# Fitting a minibinder to a Lysinibacillus methylamine utilization protein

A tyrosine in a loop is the landmark of this site on the methylamine utilization protein from Lysinibacillus. Nearby lie hydrophobic side chains and several acidic residues.

The target sequence, which may be one domain of the protein: MSIKSLKQMFMNHRDIREEMDILKIGYVFPLSLKNYELSRKTVVCFASLYCKICIDLLPGLSGFNQDFVLITDGSELDNEEIIKEFEFSFPVMSLNYDSFHDLVATTPSLILIDANGIIQKIKEIDEIGEVISFVEESR

The starting minibinder: QRLSRSERERRRIGLKIELLERRIERLDGEGRREIQKMFDEVVALFEEREDRGDPDSEEEYDRIHQQLLELRRMVREAREAQ

Predicted starting complex, target first:
């Protein structure tokens, strides 16, 4: 009996080693949002279109407008459909699935960034009331 | 948690069903009954596939996707007629 069982376990466990620990308070937000003319504090919401909680959140976002951005792991066409269905007045950004999930481990998540693009708050949420509270507290 | 390609496709179909259901609920007119019937048939096909376990048949997902595209077109036309 060889001792290679531990090495086999570690190699199988460690085959995926591109860790991206990018979203932390005090760090620069890593995505370019300048096409959305962000001149003030902005709430960024990460919502996966493969996540039931995230999908159930979408109708509640209709009341937000300026200083809010939604980022999804859907296609541009998926995002256009969502914008039309819920009549969103804020930008909705598309990331491919892997890029999205390299940035956020838990969705839905909220991030507050300041006018300089620096992350001020991060919160994992489960329902629309938490988004409303986060936005109100961030004014 | 990373999803396989087939699980992502399954959940994408689920999203399209939910969005379409919301649009159908807002229809007001004579076309709604037929559209609701066709929608219920697509949902039944999707649920029947899910009940059989995990057959990752691309043909079944393609058929469901095509039926959803046709329904989306019908709902759009019905809404414009209102």
């Amino acid at each position: 009996m060889s001792i290679k069982s531990l090495k086999q376990m570690f190699m199988n466990h460690r085959d995926i080693r591109e860790e991206m620990d990018i979203l932390k308070i005090g760090y620069v937000f890593p995505l370019s949002l300048k096409n959305y003319e962000l001149s003030r504090k902005t709430v960024v919401c990460f919502a996966s279109l493969y996540c039931k909680i995230c999908i159930d959140l979408l109708p509640g976002l209709s009341g937000f407008n300026q200083d809010f951005v939604l980022i999804t792991d859907g296609s541009e066409l998926d995002n256009e459909e969502i914008i039309k269905e819920f009549e969103f007045s804020f930008p909705v950004m598309s990331l491919n699935y892997d890029s999205f999930h390299d940035l956020v481990a838990t969705t839905p998540s909220l991030i507050l960034i300041d006018a300089n693009g620096i992350i001020q708050k991060i919160k994992e949420i489960d329902e629309i009331g938490e988004v409303i509270s986060f936005v109100e507290e961030s004014r | 948690q990373r999803l396989s390609r087939s699980e992502r496709e399954r959940r994408r179909i689920g999203l399209k069903i939910e969005l379409l259901e919301r649009r159908i609920e807002r229809l007001d007119g004579e076309g709604r009954r037929e559209i609701q019937k066709m929608f219920d048939e697509v949902v039944a096909l999707f649920e029947e596939r899910e009940d059989r376990g995990d057959p990752d048949s691309e043909e079944e997902y393609d058929r469901i996707h095509q039926q959803l595209l046709e329904l989306r077109r019908m709902v759009r036309e019905a809404r414009e007629a209102q």

All structures here are models, and every effect on binding comes from calculation rather than experiment.

Initially, binder Leu3, Arg8 and Arg11 gather around that tyrosine, target Tyr50. Along the binder's first helix, Leu15 rests on target Leu49 and Ile55, and Leu19 on target Phe86. Basic binder residues pair with target Asp78, Glu81, Glu85, Asp98 and Asp102. Each step edits the baseline, the best binder so far.

## Step 1: Positions 3 and 8

Changing leucine 3 to isoleucine and arginine 8 to methionine is predicted to diminish binding. Both original residues contact target Tyr50 and Tyr97. The variant cannot be placed reliably on the target, and neither edit can be singled out.

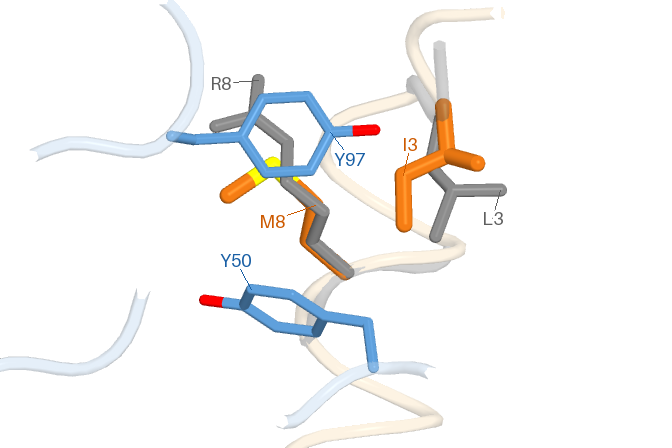
Leucine 3 to isoleucine and arginine 8 to methionine, overlaid on the earlier pose, with old side chains gray, new ones orange and target Tyr50 and Tyr97 blue. Dashes in these pictures mark polar contacts in a single prediction; the text follows the consensus of the predictions, so the two can differ.

## Step 2: Position 3

Editing leucine 3 to phenylalanine leaves predicted binding about the same. The ring also lies against target Tyr50, and the backbone hydrogen bond to target Tyr97 persists, so the extra bulk apparently adds little. The baseline keeps leucine.

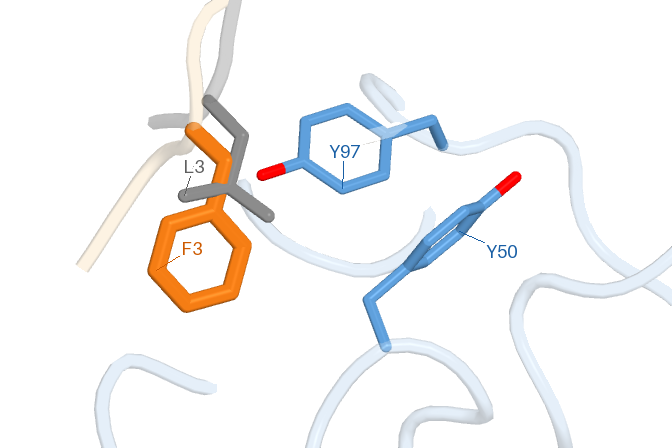
Leucine 3 to phenylalanine, beside target Tyr50 and Tyr97.

## Step 3: Position 26

Changing arginine 26 to alanine is predicted to diminish binding. Alanine cannot form arginine's salt bridge to target Glu85, and no dependable pose emerges. That charge pair probably helps secure this end of the first helix.

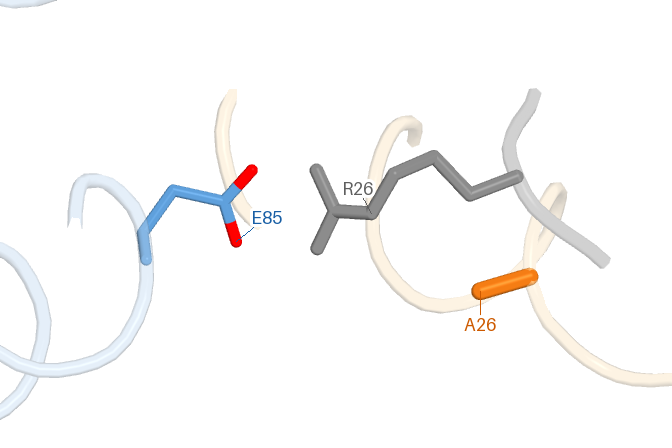
Arginine 26 to alanine, beside target Glu85.

## Step 4: Position 79

Switching arginine 79 to glutamate is predicted to boost binding, and the edit enters the baseline. Neither side chain at this third-helix position consistently touches the target, so contacts do not explain the gain.

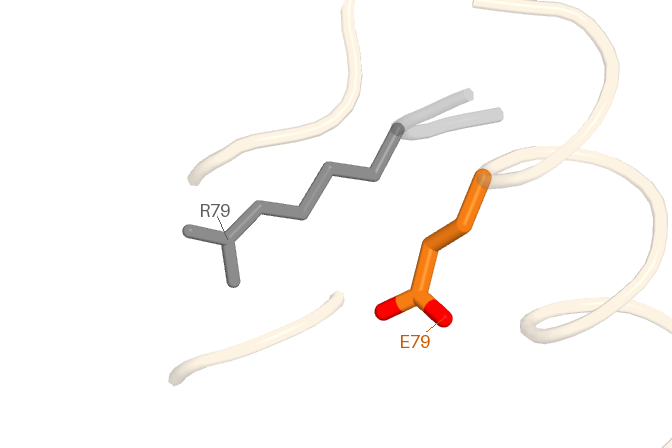
Arginine 79 to glutamate, with no target residue near enough to draw.

## Step 5: Positions 11 and 12

Together, arginine 11 to glycine and arginine 12 to glutamine are predicted to diminish binding. A hydrogen bond to the backbone of target Tyr50 disappears, as does a salt bridge to target Asp78. The binder shifts: its Gly11 only grazes the target, Gln12 leans on target Tyr50 and Glu18 meets target Ile55. These contacts seem insufficient compensation.

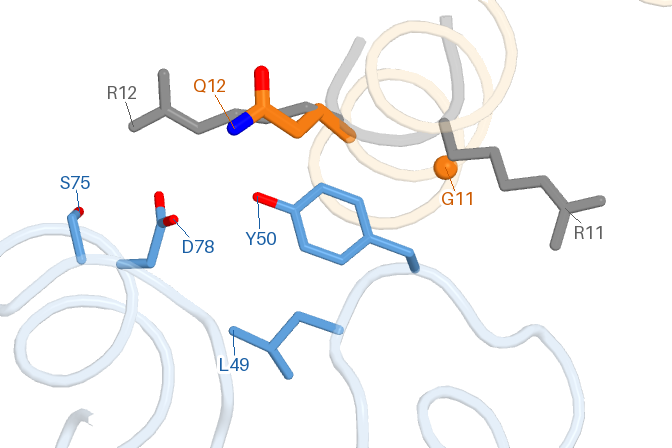
Arginine 11 to glycine and arginine 12 to glutamine, near target Leu49, Tyr50 and Asp78.

## Step 6: Positions 3, 8 and 12

Combining leucine 3 to tryptophan, arginine 8 to valine and arginine 12 to asparagine is predicted to diminish binding sharply. Residues contacting target Tyr50, Tyr97 and Asp78 change at once, and without a trustworthy pose the loss cannot be apportioned.

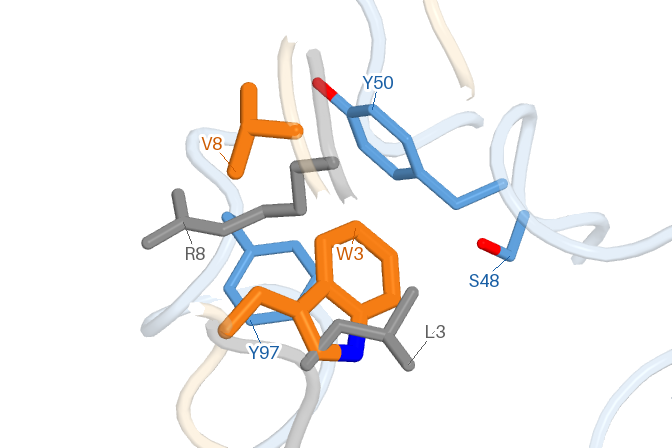
Leucine 3 to tryptophan and arginine 8 to valine, overlaid on the earlier pose near target Ser48, Tyr50 and Tyr97.

## Step 7: Positions 8, 11 and 15

With arginine 8 to glutamine, arginine 11 to leucine and leucine 15 to phenylalanine, predicted binding is essentially unchanged. Packing against the target tyrosines survives, and binder Phe15 reaches further, to target Asp78 and Ile82. However, position 11 loses its hydrogen bond, and binder Leu19 loses a contact with target Glu85. Gains and losses may cancel, and the baseline stands.

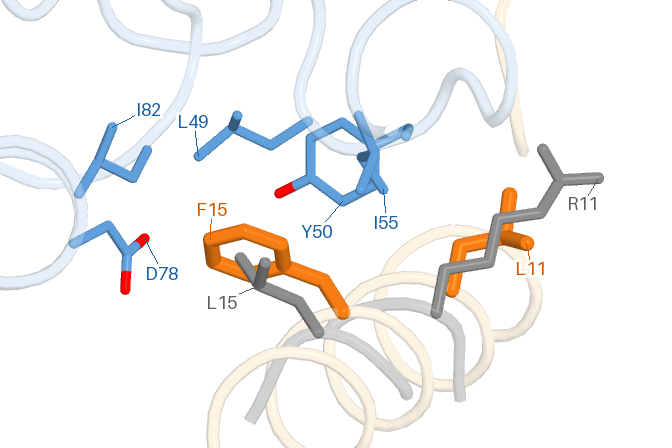
Leucine 15 to phenylalanine and arginine 11 to leucine, among target Leu49, Tyr50, Ile55, Asp78 and Ile82.

## Step 8: Position 12

On its own, arginine 12 to serine is predicted to diminish binding. The salt bridge to target Asp78 gives way to a faint contact with target Tyr50. Serine may be too short to offer anything useful in exchange.

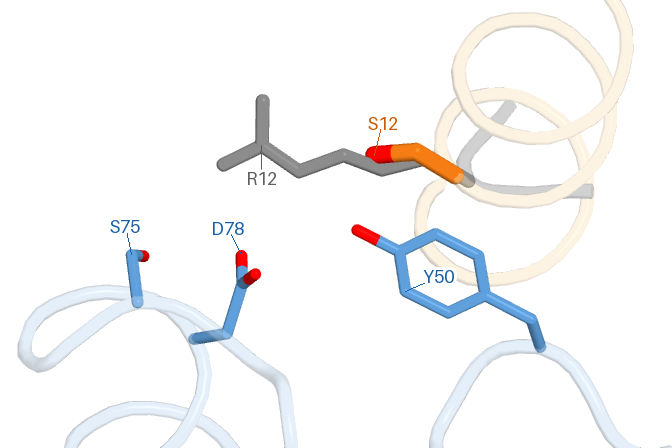
Arginine 12 to serine, near target Tyr50, Ser75 and Asp78.

## Step 9: Positions 3 and 26

Pairing leucine 3 to tyrosine with arginine 26 to asparagine is predicted to diminish binding greatly. The pose is uncertain, but neutral asparagine cannot keep the salt bridge to target Glu85. This echoes step 3, although placing a larger, more polar residue by target Tyr50 may contribute.

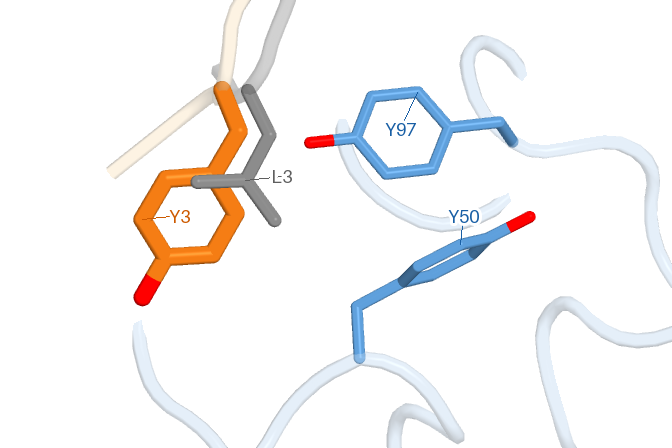
Leucine 3 to tyrosine, beside target Tyr50 and Tyr97.

## Step 10: Position 18

Converting glutamate 18 to glutamine makes little difference to predicted binding. Glutamate pairs with target Lys52 but sits near the like charge of target Asp56. Glutamine, in a shifted pose, only brushes target Ile55 and Asp56. Removing both an attraction and a repulsion plausibly evens out, and glutamate stays.

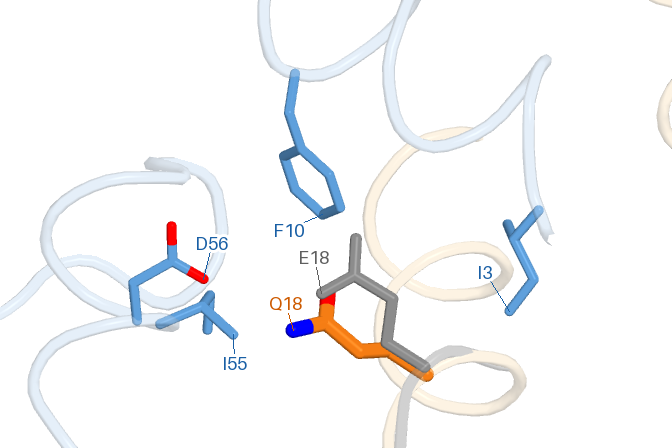
Glutamate 18 to glutamine, with the old binder overlaid on the new pose near target Ile3, Phe10, Ile55 and Asp56.

## Step 11: Positions 11, 46 and 72

The combination of arginine 11 to aspartate, phenylalanine 46 to tyrosine and arginine 72 to lysine is predicted to diminish binding severely. In the baseline, Arg11 grips target Tyr50, Arg72 pairs with target Glu81, and Phe46 has no lasting contact. Aspartate may suit this acidic surface poorly, but no reliable pose supports that inference.

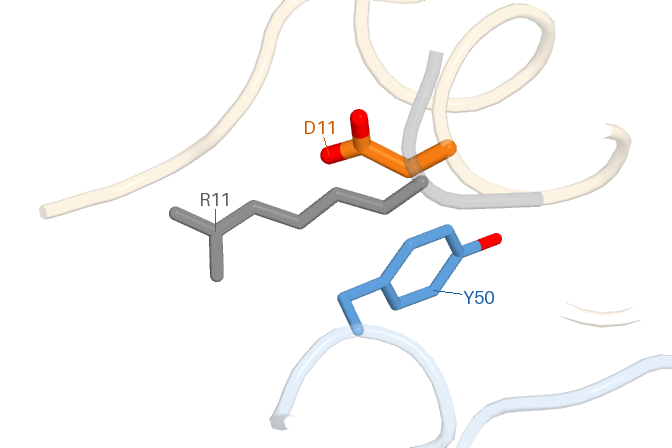
Arginine 11 to aspartate, beside target Tyr50.

## Step 12: Positions 12, 19 and 72

Changing arginine 12 to glutamine, leucine 19 to lysine and arginine 72 to lysine is predicted to diminish binding sharply. Beforehand, the arginines pair with target Asp78 and Glu81, while the leucine lies against target Glu85 and Phe86. The variant finds no convincing placement, so its contacts are unknown.

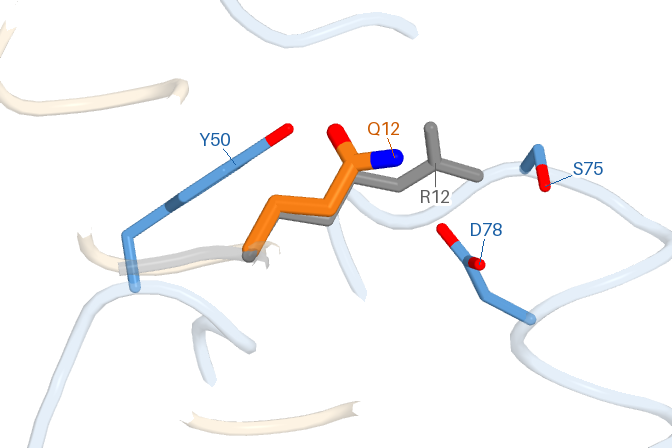
Arginine 12 to glutamine, overlaid on the earlier pose near target Tyr50, Ser75 and Asp78.

## Step 13: Positions 12 and 72

Together, arginine 12 to glutamine and arginine 72 to lysine are predicted to boost binding, and both join the baseline. Binder Lys72 preserves the salt bridge to target Glu81, while Gln12 only skims target Tyr50 and Asp78, which leaves the gain unexplained.

The comparison with step 12 does isolate leucine 19 to lysine as the damaging edit there, probably because it puts a charge against the hydrophobic ring of target Phe86.

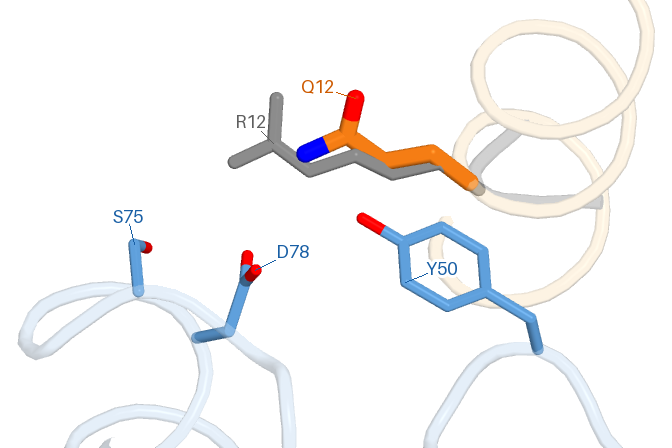
Arginine 12 to glutamine, near target Tyr50, Ser75 and Asp78.

## Step 14: Position 16

Editing lysine 16 to glutamine is predicted to diminish binding. The lysine has no persistent contact in this baseline, whereas glutamine hydrogen bonds to target Glu81, so contacts alone do not account for the loss. Longer-range attraction between lysine and the acidic surface may matter more.

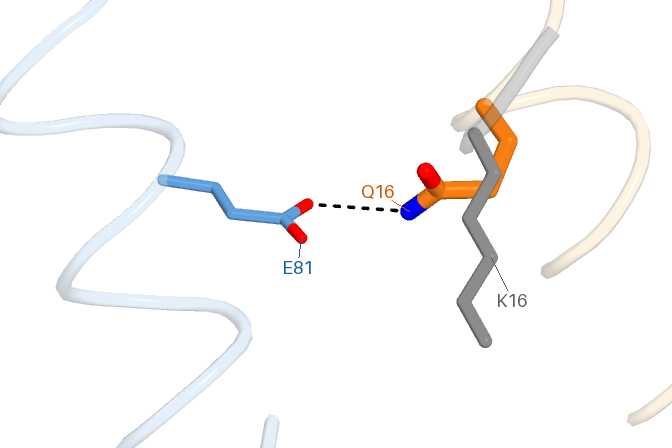
Lysine 16 to glutamine, beside target Glu81.

## Step 15: Positions 11, 14 and 46

Combining arginine 11 to glycine, glycine 14 to tyrosine and phenylalanine 46 to tyrosine is predicted to boost binding, and all three are carried forward. Where Gly14 made no regular contact, binder Tyr14 spreads over target Lys52, Ile55 and Asp56, hydrogen bonding to the aspartate. Binder Gly11 gives up arginine's hold on target Tyr50, and Tyr46, in the second helix, just reaches target Lys52.

Elsewhere, binder Gln12, Glu18 and Leu19 settle against target Tyr50, Ile55 and Ile82, respectively. Binder Glu18 loses its salt bridge to target Lys52, and Arg22 its packing against target Glu85. The new ring at position 14 is a plausible source of the gain, but no variant isolates it.

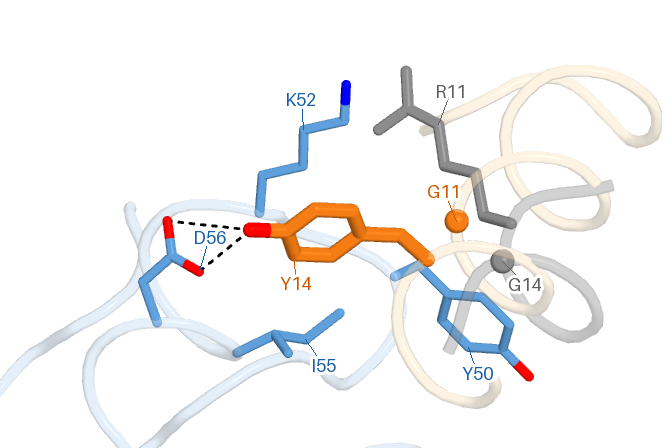
Glycine 14 to tyrosine and arginine 11 to glycine, among target Tyr50, Lys52, Ile55 and Asp56.

## Step 16: Positions 3, 15 and 46

Applied together, leucine 3 to isoleucine, leucine 15 to alanine and tyrosine 46 to histidine are predicted to diminish binding greatly. Alanine probably cannot cover target Leu49 and Ile55 as leucine does. The pose is unresolved, however, and the edits beside target Tyr50 and Lys52 may share responsibility.

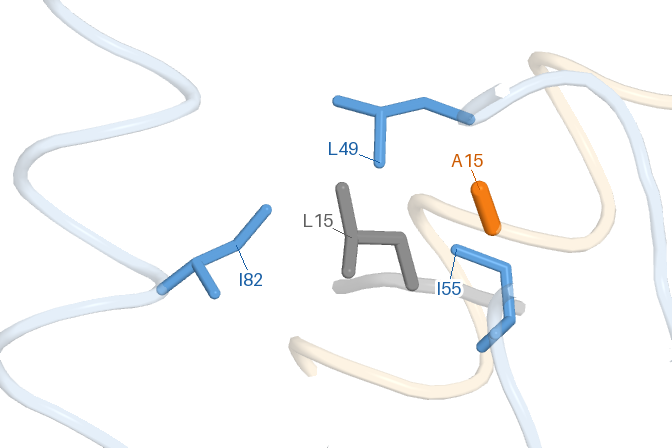
Leucine 15 to alanine, near target Leu49, Ile55 and Ile82.

## Step 17: Position 18

Changing glutamate 18 to valine is predicted to boost binding, and the edit is kept. Valine maintains the packing against target Ile55 without holding a negative charge near target Asp56, and binder Tyr46 gains a hydrogen bond to target Lys52. Unlike in step 10, the glutamate has no salt bridge left to lose, which may explain why removing its charge now helps. Valine's hydrophobicity may also suit the isoleucine.

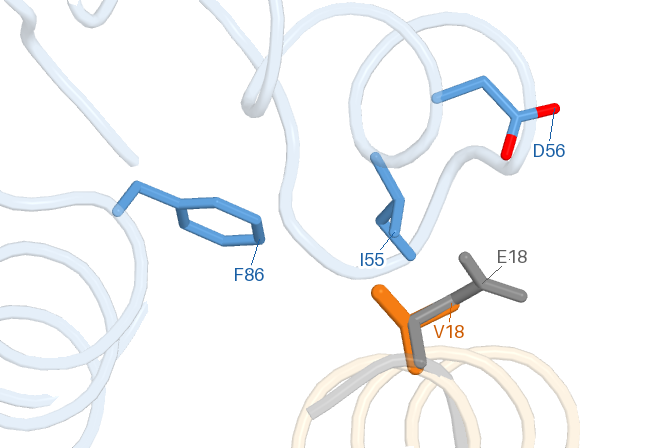
Glutamate 18 to valine, near target Ile55, Asp56 and Phe86.

## The resulting design

The best design overall comes from step 17 and is predicted to bind far better than the start. It carries Gly11, Gln12, Tyr14, Val18, Tyr46, Lys72 and Glu79.

Its sequence: QRLSRSERERGQIYLKIVLLERRIERLDGEGRREIQKMFDEVVALYEEREDRGDPDSEEEYDRIHQQLLELKRMVREAEEAQ

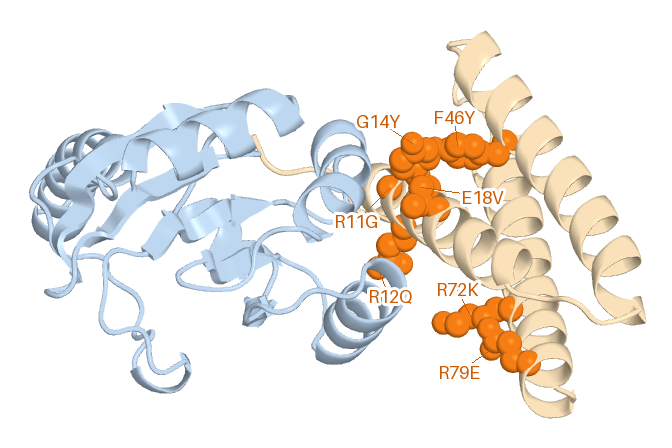
The final complex, with the target pale blue, the binder pale orange and side chains that differ from the start as orange spheres.

## What this target wants from a binder

The predictions favor a first helix with a hydrophobic middle: Leu15 against target Leu49 and Ile55, Val18 against target Ile55, and Leu19 against target Phe86. Alongside, binder Tyr14 and Tyr46 offer hydrogen bonds to target Asp56 and Lys52, and binder Glu50 pairs with that lysine.

Around this center, the models favor basic side chains facing acids: Arg2 at target Asp98 and Asp102, Arg23 and Lys72 at target Glu81, and Arg26 at target Glu85. Lysine is also preferred to glutamine at binder position 16. Binder Arg8 and Gln12 cover target Tyr50, while Leu3 keeps a backbone hydrogen bond to target Tyr97.

The predictions disfavor lysine at binder position 19, alanine at 26, serine at 12 and an unpaired acid near target Asp56. Alanine at 15 and aspartate at 11 are suspect too, though each appears only alongside other edits. Context matters, since glycine 11 and glutamine 12 diminish predicted binding as a pair on an early baseline, yet both belong to the best design.